A tyrosine on a helix of the target is the centrepiece of this site: it meets more of the starting binder's residues than any other target residue does. It offers a broad aromatic ring and a polar hydroxyl, so a binder can use both greasy and hydrogen-bonding side chains around it. The target is the 2-oxoglutarate dehydrogenase complex dehydrogenase E1 component-like protein from Bacillota, and the sequence below may be one domain of it. The binder is a nanobody, numbered here straight along its chain.

Target sequence: MKALTIQEPYATFIMQGLKKIETRSWKTNYRGEIYIHAGKSKQFLKTIDNEQVLSLVKQNNMNYGKIICKTELVDCIYMTEEFIEYIKINYPEEYKLAIYKVGRYAWVLKNTKKLNTKIPTKGKLNIWTYNKNEVKYGR

Starting design: QVQLQESGGGLVQAGGSLRLSCVASGRISSTYDMVWFRQAPGKERKFVAAIRQSRKLYAESVKGRFTISRDNAKNTVHLQMNSLKPEDTAVYYCHSSNPSTNDIYWGKGTQVTVSS

In silico complex, binder last:
């Protein structure tokens, strides 16, 4: 199964359905099911200064170093200034939860399902492969 | 559930006009985002125009020349392209999304070629 490591709090926001667009500086042609792995770093939490995002952090437990959910990668859209404006106007809650800059890519996710049992594991760079059939599927 | 099909592409001289259509084969709500993207050879697929309900947004390079419109009765979105330039040459893709579910639909694209 393919996996993607995302730093907290954003991995947990995806698991909870609060965040449906992951932003990256690189594109992918991969489409399909993907595990979300919450990274171990706490540094992204220290950089959050938006009061609404900080409130969401307080409302959720972080899941450092674990595969926490399965989602579907359905789109990868190049960011122009006008695409960013489109997201800002039409998806303001998504806009608050990621970095939107010209030249980045919006990775669109849908149908996120929490795992019944979260899986402690080391993360890797980029899209990586998690091997094993011990993963319990979420509902 | 929704399948999108573009039509209206073709070869046109610079300064000419084309009207693209995108027909949805399933039910789409007026609240769905309908977006046109275009992709020139060797380049990224880029935003052209979007419509949600009555709100319209355009890429700066097409402002004043292109008009997006929606006919909800026919489940159709149009892109009227006037004063076409060679740099408008691309495959044009219709895109729709349900903002509540993030269900996403792409058309197969229609080629627009603007000769100088």
């Amino acid at each position: 199964m393919k996996a993607l490591t995302i730093q907290e709090p954003y991995a947990t926001f995806i698991m909870q359905g609060l965040k449906k667009i992951e932003t990256r500086s690189w594109k992918t042609n991969y489409r399909g099911e993907i595990y979300i792995h919450a990274g171990k770093s706490k540094q992204f939490l220290k950089t959050i200064d938006n009061e609404q995002v900080l409130s969401l952090v307080k409302q959720n437990n972080m899941n450092y170093g674990k595969i926490i959910c399965k989602t579907e990668l359905v789109d990868c859209i190049y960011m122009t200034e006008e695409f960013i404006e489109y997201i800002k106007i039409n998806y303001p809650e998504e806009y608050k939860l990621a970095i939107y800059k010209v030249g980045r890519y919006a990775w669109v996710l849908k149908n996120t399902k929490k795992l019944n049992t979260k899986i402690p594991t080391k993360g890797k760079l980029n899209i990586w492969t998690y091997n094993k059939n011990e993963v319990k599927y979420g509902r | 559930q929704v399948q999108l099909q573009e039509s209206g592409g073709g070869l046109v001289q610079a300064g000419g006009s084309l009207r693209l259509s995108c027909v949805a084969s399933g039910r789409i709500s007026s609240t769905y985002d309908m977006v046109w993207f275009r992709q020139a050879p060797g380049k990224e697929r880029k935003f052209v125009a979007a419509i949600r309900q009555s709100r319209k947004l355009y890429a700066e390079s097409v402002k004043g020349r292109f008009t997006i419109s929606r006919d909800n009765a026919k489940n159709t979105v149009h892109l009227q392209m006037n004063s076409l330039k060679p740099e408008d040459t691309a495959v044009y893709y219709c895109h729709s999304s349900n903002p509540s579910t993030n269900d996403i639909y792409w058309g197969k694209g229609t080629q627009v070629t603007v000769s100088s």

That tyrosine is Tyr86. In the starting model, the binder's Asp33, Val35, Phe47, Ala50 and Leu57 all gather against it. Nearby, the target's Tyr91 and Asn90 offer further polar and packing contacts. Away from the helix, the target shows charge: Asp75 on one strand, Lys110 on another and Lys27 in a loop. The binder's CDR3 reaches Asp75 and Lys110, while its framework residue Glu44 forms a salt bridge with Lys27.

Structures and outcomes here are all computed, the outcomes by scoring the modelled interfaces; nothing has been measured. Each variant is compared with the current lead, which at first is the starting design.

## D33T with R52L

What happens when two polar anchors near the helix are replaced together? In CDR1, Asp33 hydrogen-bonds to the target's Tyr86 and Tyr91 and packs against both. In CDR2, Arg52 packs on Asn90 and its side chain hydrogen-bonds to that residue's backbone. D33T brings in a smaller, uncharged side chain, and R52L a greasy one.

The pair is predicted to destabilize the complex strongly, so the starting design remains the current lead. The model finds no dependable placement for the variant, which leaves its new contacts unknown. Leucine cannot hydrogen-bond through its side chain, which may be part of the problem, but the two mutations are not separated here.

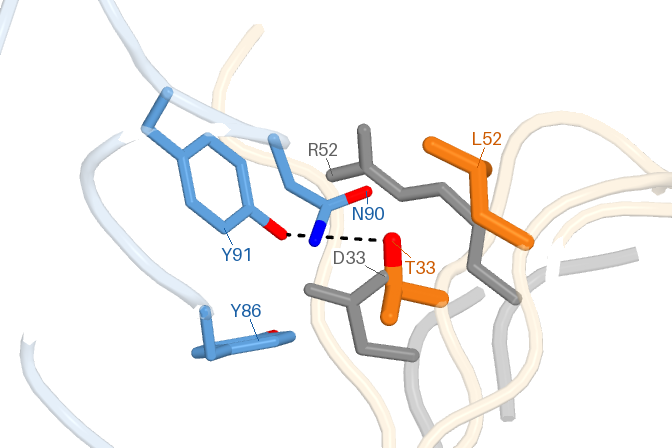
D33T and R52L near target residues Tyr86, Asn90 and Tyr91, with the old side chains in gray, the new ones in orange and the target's residues in blue. Here and below, any dashes link polar atoms that lie close in one sampled model; the text follows the consensus of the predictions, so the two can differ.

## N102I with D103Q

Can the tip of CDR3 give up its polar and charged character? Asn102 packs on the target's Lys20 and Val108, and its side chain hydrogen-bonds to the backbone of Leu109. Its neighbour Asp103 forms a salt bridge with Lys110. N102I is nonpolar; D103Q is polar but neutral.

A large predicted loss follows, and the current lead is unchanged. No trustworthy pose emerges to show what the new side chains would touch. Isoleucine cannot replace the side-chain hydrogen bond and glutamine cannot form a salt bridge, so either loss could contribute.

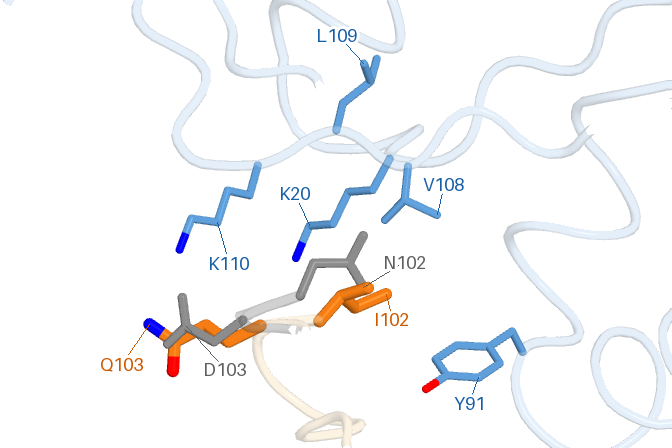
N102I and D103Q laid onto the earlier design's pose, near target residues Lys20, Tyr91, Val108, Leu109 and Lys110.

## H95V

Does the CDR3 residue facing Asp75 need to be polar? His95 hydrogen-bonds to that acidic target residue, and H95V puts a small greasy side chain in its place.

On its own, this mutation is predicted to be very harmful; the starting design stays in front. The variant's position against the target is too uncertain to read contacts from. The likely reason is simple: valine has no polar group to offer Asp75.

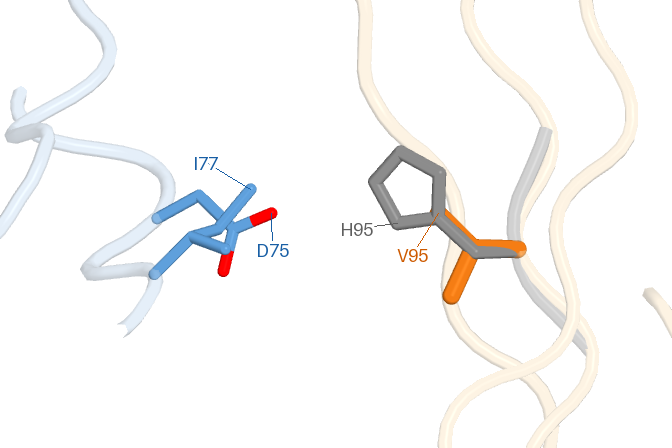
H95V laid onto the earlier design's pose, near target residues Asp75 and Ile77.

## A50L with L57H

How does the CDR2 surface against Tyr86 respond when one residue grows and another becomes more polar? Ala50 and Leu57 both pack on that tyrosine. A50L adds greasy bulk, while L57H swaps a greasy side chain for a more polar ring.

The combination is predicted to destabilize the complex by a wide margin and is not carried forward. Again the modelled arrangement is unreliable. Histidine may be less at home than leucine in a greasy contact, but nothing here shows which mutation does the damage.

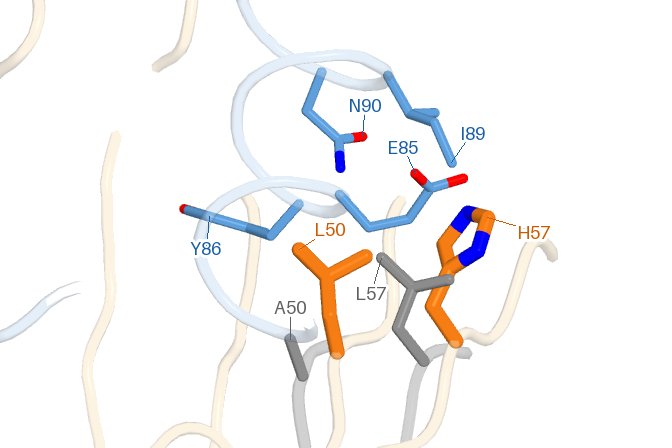
A50L and L57H near target residues Glu85, Tyr86, Ile89 and Asn90.

## N102E

What if Asn102 alone becomes acidic? It still starts from packing on Lys20 and Val108 and a side-chain hydrogen bond to the backbone of Leu109. N102E makes the side chain longer and negatively charged.

The prediction is a heavy loss, and the starting design remains the current lead. The model does not settle on a binding position. Glutamate might be expected to like the positive charge of Lys20, so charge alone does not explain the result; its extra length may disturb the place asparagine fills.

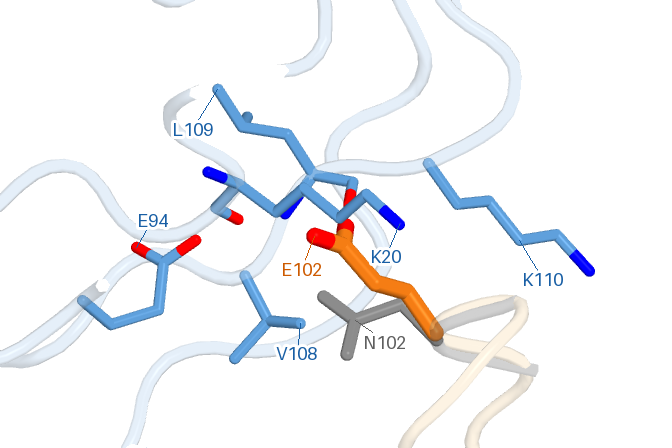
N102E laid onto the earlier design's pose, near target residues Lys20, Glu94, Val108, Leu109 and Lys110.

## R52Y

Can an aromatic side chain do the work of Arg52? The arginine packs on the target's Asn90 and hydrogen-bonds to its backbone. R52Y keeps a large side chain with some polar character but removes the positive charge.

It is predicted to be severely harmful, leaving the current lead as it was. Where the tyrosine would sit cannot be said with confidence. One plausible reason is that its single hydroxyl offers fewer ways to hydrogen-bond than arginine's charged end.

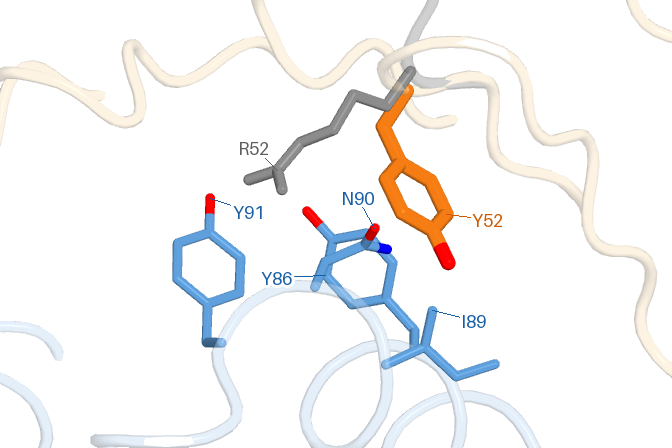
R52Y laid onto the earlier design's pose, near target residues Tyr86, Ile89, Asn90 and Tyr91.

## S97K with D103Q

Is there room to shift charge within CDR3? Ser97 hydrogen-bonds to Tyr91 of the target, and Asp103 holds its salt bridge with Lys110. S97K adds a long, positively charged side chain, while D103Q removes a negative charge.

Together they bring a large predicted loss, and the starting design is kept. The new contacts cannot be resolved. Losing the charge pairing with Lys110 is a reasonable suspect, though S97K could be equally to blame.

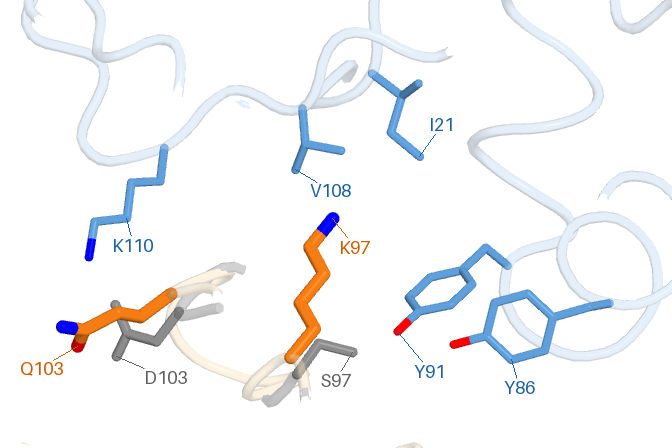
S97K and D103Q laid onto the earlier design's pose, near target residues Ile21, Tyr86, Tyr91, Val108 and Lys110.

## H95R

What does a longer, firmly positive side chain do opposite Asp75? His95 hydrogen-bonds to this target residue in the current lead, and H95R is the only mutation.

This one is predicted to stabilize the complex, a plain gain rather than a large one, and it becomes the current lead. Arg95 now forms a salt bridge with Asp75. Opposite charges attract, which probably accounts for the improvement.

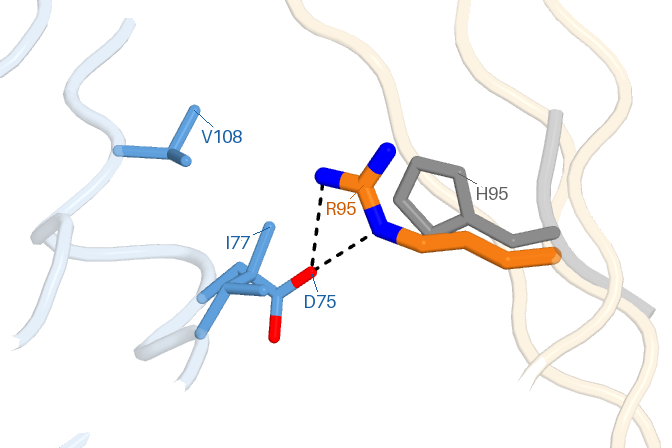
H95R near target residues Asp75, Ile77 and Val108.

## D33S with L57I

With Arg95 in place, can the binder tolerate a small polar residue at 33 and a reshaped greasy one at 57? Asp33 hydrogen-bonds to Tyr86 and Tyr91 and packs on both, while Leu57 packs on Tyr86 and Ile89. D33S removes a charge; L57I keeps the greasy character but moves the branch point.

A severe predicted loss is the answer, so the H95R design stays the current lead. No firm pose is available. Serine is smaller than aspartate and lacks its charge, which may weaken the contacts with the two tyrosines, but the share of L57I is unknown.

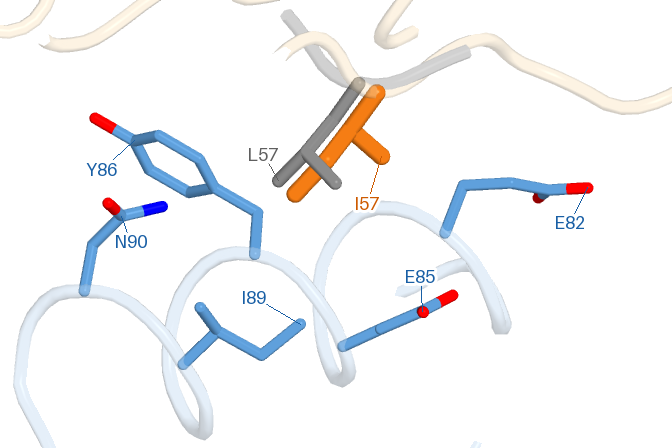
L57I near target residues Glu82, Glu85, Tyr86, Ile89 and Asn90.

## L57Y with N102S

Would an aromatic residue suit position 57, and a shorter polar one position 102? Leu57 packs on Tyr86 and Ile89. Asn102 packs on Val108 and hydrogen-bonds through its side chain to the backbone of Leu109.

The double variant is predicted to be very harmful and is set aside. The model cannot place it convincingly. Serine can still hydrogen-bond, but it is shorter than asparagine and may not reach; L57Y could also be responsible.

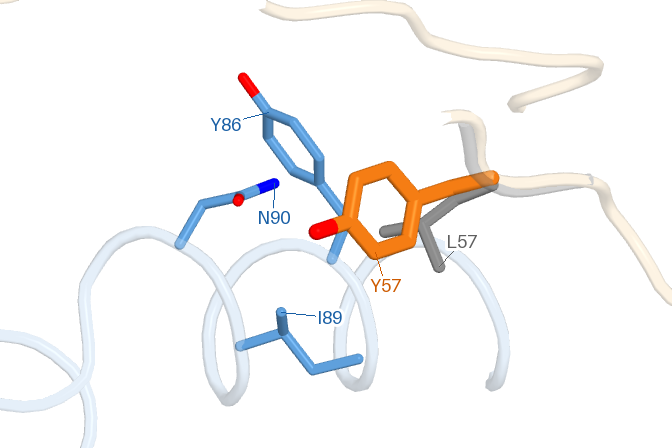
L57Y laid onto the earlier design's pose, near target residues Tyr86, Ile89 and Asn90.

## P99L

Does any greasy side chain serve at position 99? Pro99, in CDR3, packs on the target's Tyr91, and P99L replaces it with a larger, more flexible nonpolar residue.

The complex is predicted to be greatly destabilized, and the H95R design still leads. With the binding position in doubt, the contacts do not explain why. Since both residues are greasy, lost polarity is not the cause; proline's rigidity may matter to the loop.

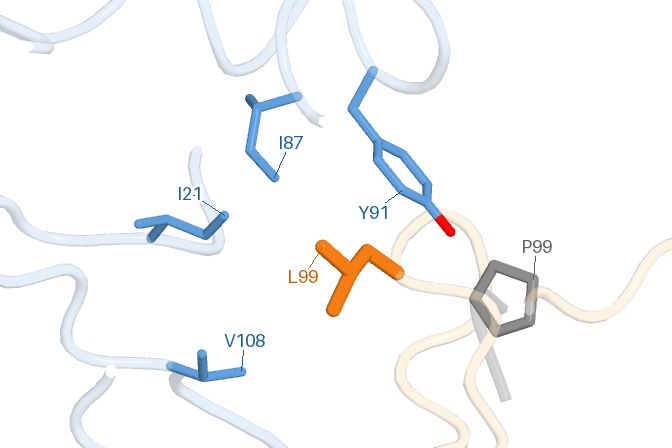
P99L near target residues Ile21, Ile87, Tyr91 and Val108.

## A50F with S100V

What if the small CDR2 residue against Tyr86 becomes a large aromatic one, while a CDR3 serine turns greasy? Ala50 packs on Tyr86. Ser100 hydrogen-bonds to Lys20 through its backbone, not its side chain.

Here there is a large predicted gain, and the pair becomes the current lead. Phe50 packs on both Tyr86 and Asn90, and Val100 keeps the backbone hydrogen bond to Lys20. Elsewhere, Arg52 exchanges its hydrogen bond with the backbone of Asn90 for one with Tyr91, and Val35 no longer packs on Tyr86. The broader aromatic contact at 50 probably helps, but the two mutations were never tested apart.

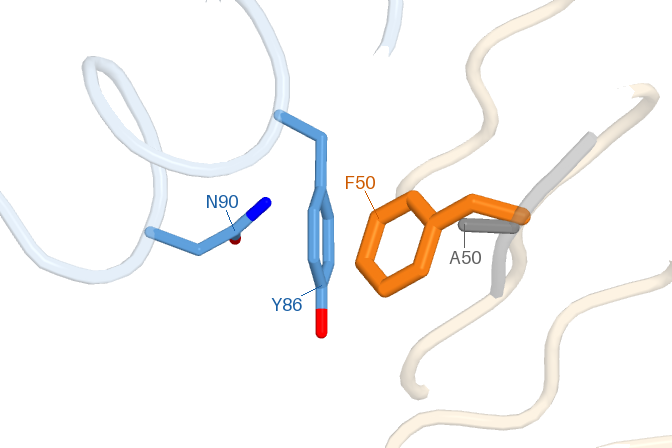
A50F near target residues Tyr86 and Asn90.

## R52K with N102E

Is positive charge enough at position 52, now that the surroundings have changed? In this lead, Arg52 packs on Asn90 and hydrogen-bonds to Tyr91. R52K keeps the charge on a different end group. Alongside it, N102E replaces the asparagine that packs on Val108 and hydrogen-bonds to the backbone of Leu109.

The combination is predicted to be strongly destabilizing, so the current lead stands. Its contacts remain unclear. N102E was already harmful alone in the starting design, so this result says little about lysine itself.

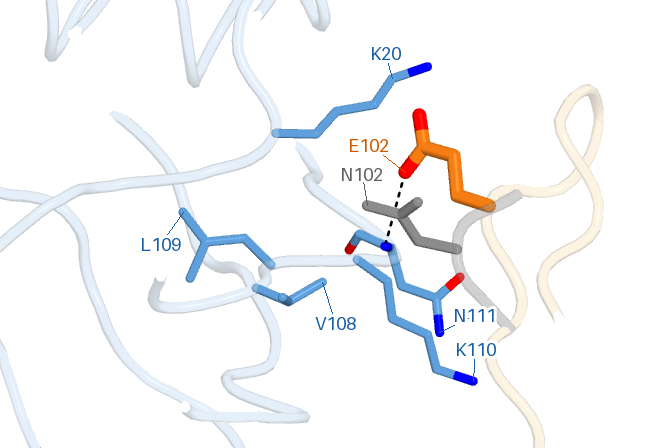
N102E near target residues Lys20, Val108, Leu109, Lys110 and Asn111.

## S97V with N102E

Does Ser97 still matter when it makes only slight contact with Tyr86 and Tyr91? S97V makes it greasy, and N102E again replaces the asparagine beside Val108 and Leu109.

Another large predicted loss leaves the lead in place. The model offers no secure binding position. The small footprint of Ser97 makes N102E the likelier source of trouble, though this variant cannot prove it.

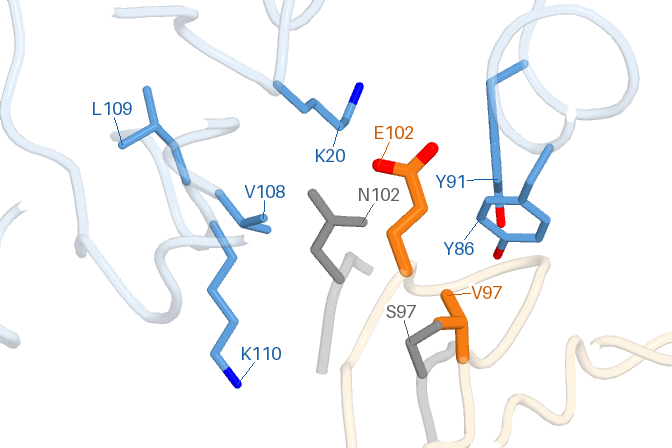
S97V and N102E near target residues Lys20, Tyr86, Tyr91, Val108, Leu109 and Lys110.

## R55T

Can a short polar side chain stand in for Arg55? This CDR2 arginine packs on Ile89 and hydrogen-bonds to Asn90, both on the target's helix. R55T keeps a hydroxyl but loses length and charge.

By itself, the mutation is predicted to be highly damaging, and it is not carried forward. The new contacts cannot be trusted. Threonine is probably too short to cover both of arginine's partners.

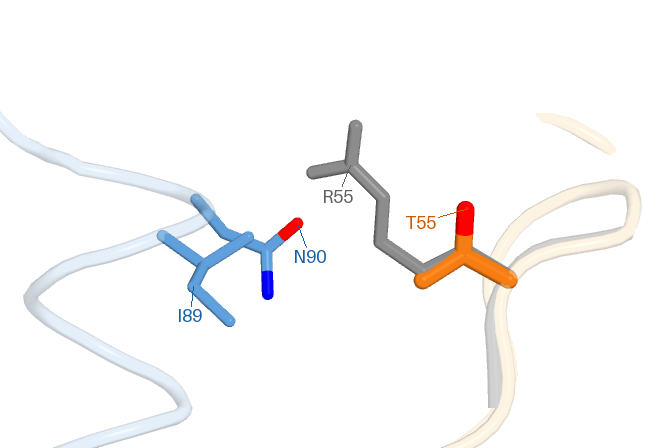
R55T laid onto the earlier design's pose, near target residues Ile89 and Asn90.

## N102E in the current lead

Do the mutations already carried forward make room for glutamate at 102? Asn102 packs on Val108 and hydrogen-bonds to the backbone of Leu109, and this time N102E is tested alone in the new setting.

It is still predicted to destabilize the complex badly, and the current lead is kept. No clear pose shows how glutamate would sit. As in the starting design, its greater length and negative charge seem a poor substitute for asparagine, although the contacts do not show why.

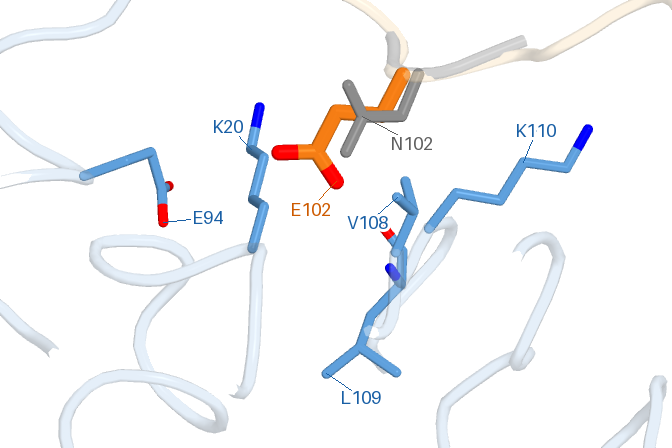
N102E laid onto the earlier design's pose, near target residues Lys20, Glu94, Val108, Leu109 and Lys110.

## What this target wants from a binder

The best design overall is the one carrying H95R, A50F and S100V, with a large predicted gain over the start.

Final design: QVQLQESGGGLVQAGGSLRLSCVASGRISSTYDMVWFRQAPGKERKFVAFIRQSRKLYAESVKGRFTISRDNAKNTVHLQMNSLKPEDTAVYYCRSSNPVTNDIYWGKGTQVTVSS

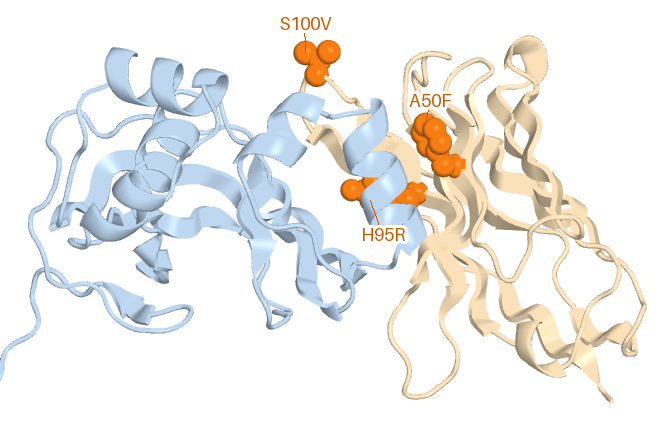
The whole final complex, with the target in pale blue, the binder in pale orange and the side chains that differ from the start as orange spheres.

Around the target's Tyr86, the predictions favor a broad, greasy surface. Phe50 looks well suited, though its benefit was seen only together with S100V. Leu57 is best left alone for now: histidine, isoleucine and tyrosine all appeared in failed variants, but always with a partner. Asp33, which hydrogen-bonds to Tyr86 and Tyr91, deserves the same caution, since threonine and serine were also tested only in pairs.

Along the end of the helix, the predictions favor long arginines. Arg52 reaches Asn90 and Tyr91, and tyrosine fails there on its own; leucine and lysine fail only in company. Arg55 reaches Ile89 and Asn90, and threonine does not replace it.

Opposite Asp75, the clearest lesson is charge: arginine is predicted to beat histidine, and valine to do much worse. Opposite Lys110, the acidic Asp103 makes sense, though glutamine was never tested there alone. Asn102 should stay, because glutamate is harmful alone in two settings, and isoleucine and serine also sit in failed pairs. Pro99, against Tyr91, should not become leucine. Position 97 is less certain, as both of its changes came with others.

Framework contacts also support the modelled interface, including Glu44 with Lys27 and Phe47 against the helix, but they were not varied. The predictions therefore favor keeping these anchors, matching charge at Asp75 and Lys110, and avoiding short or greasy replacements where a side chain makes a polar contact.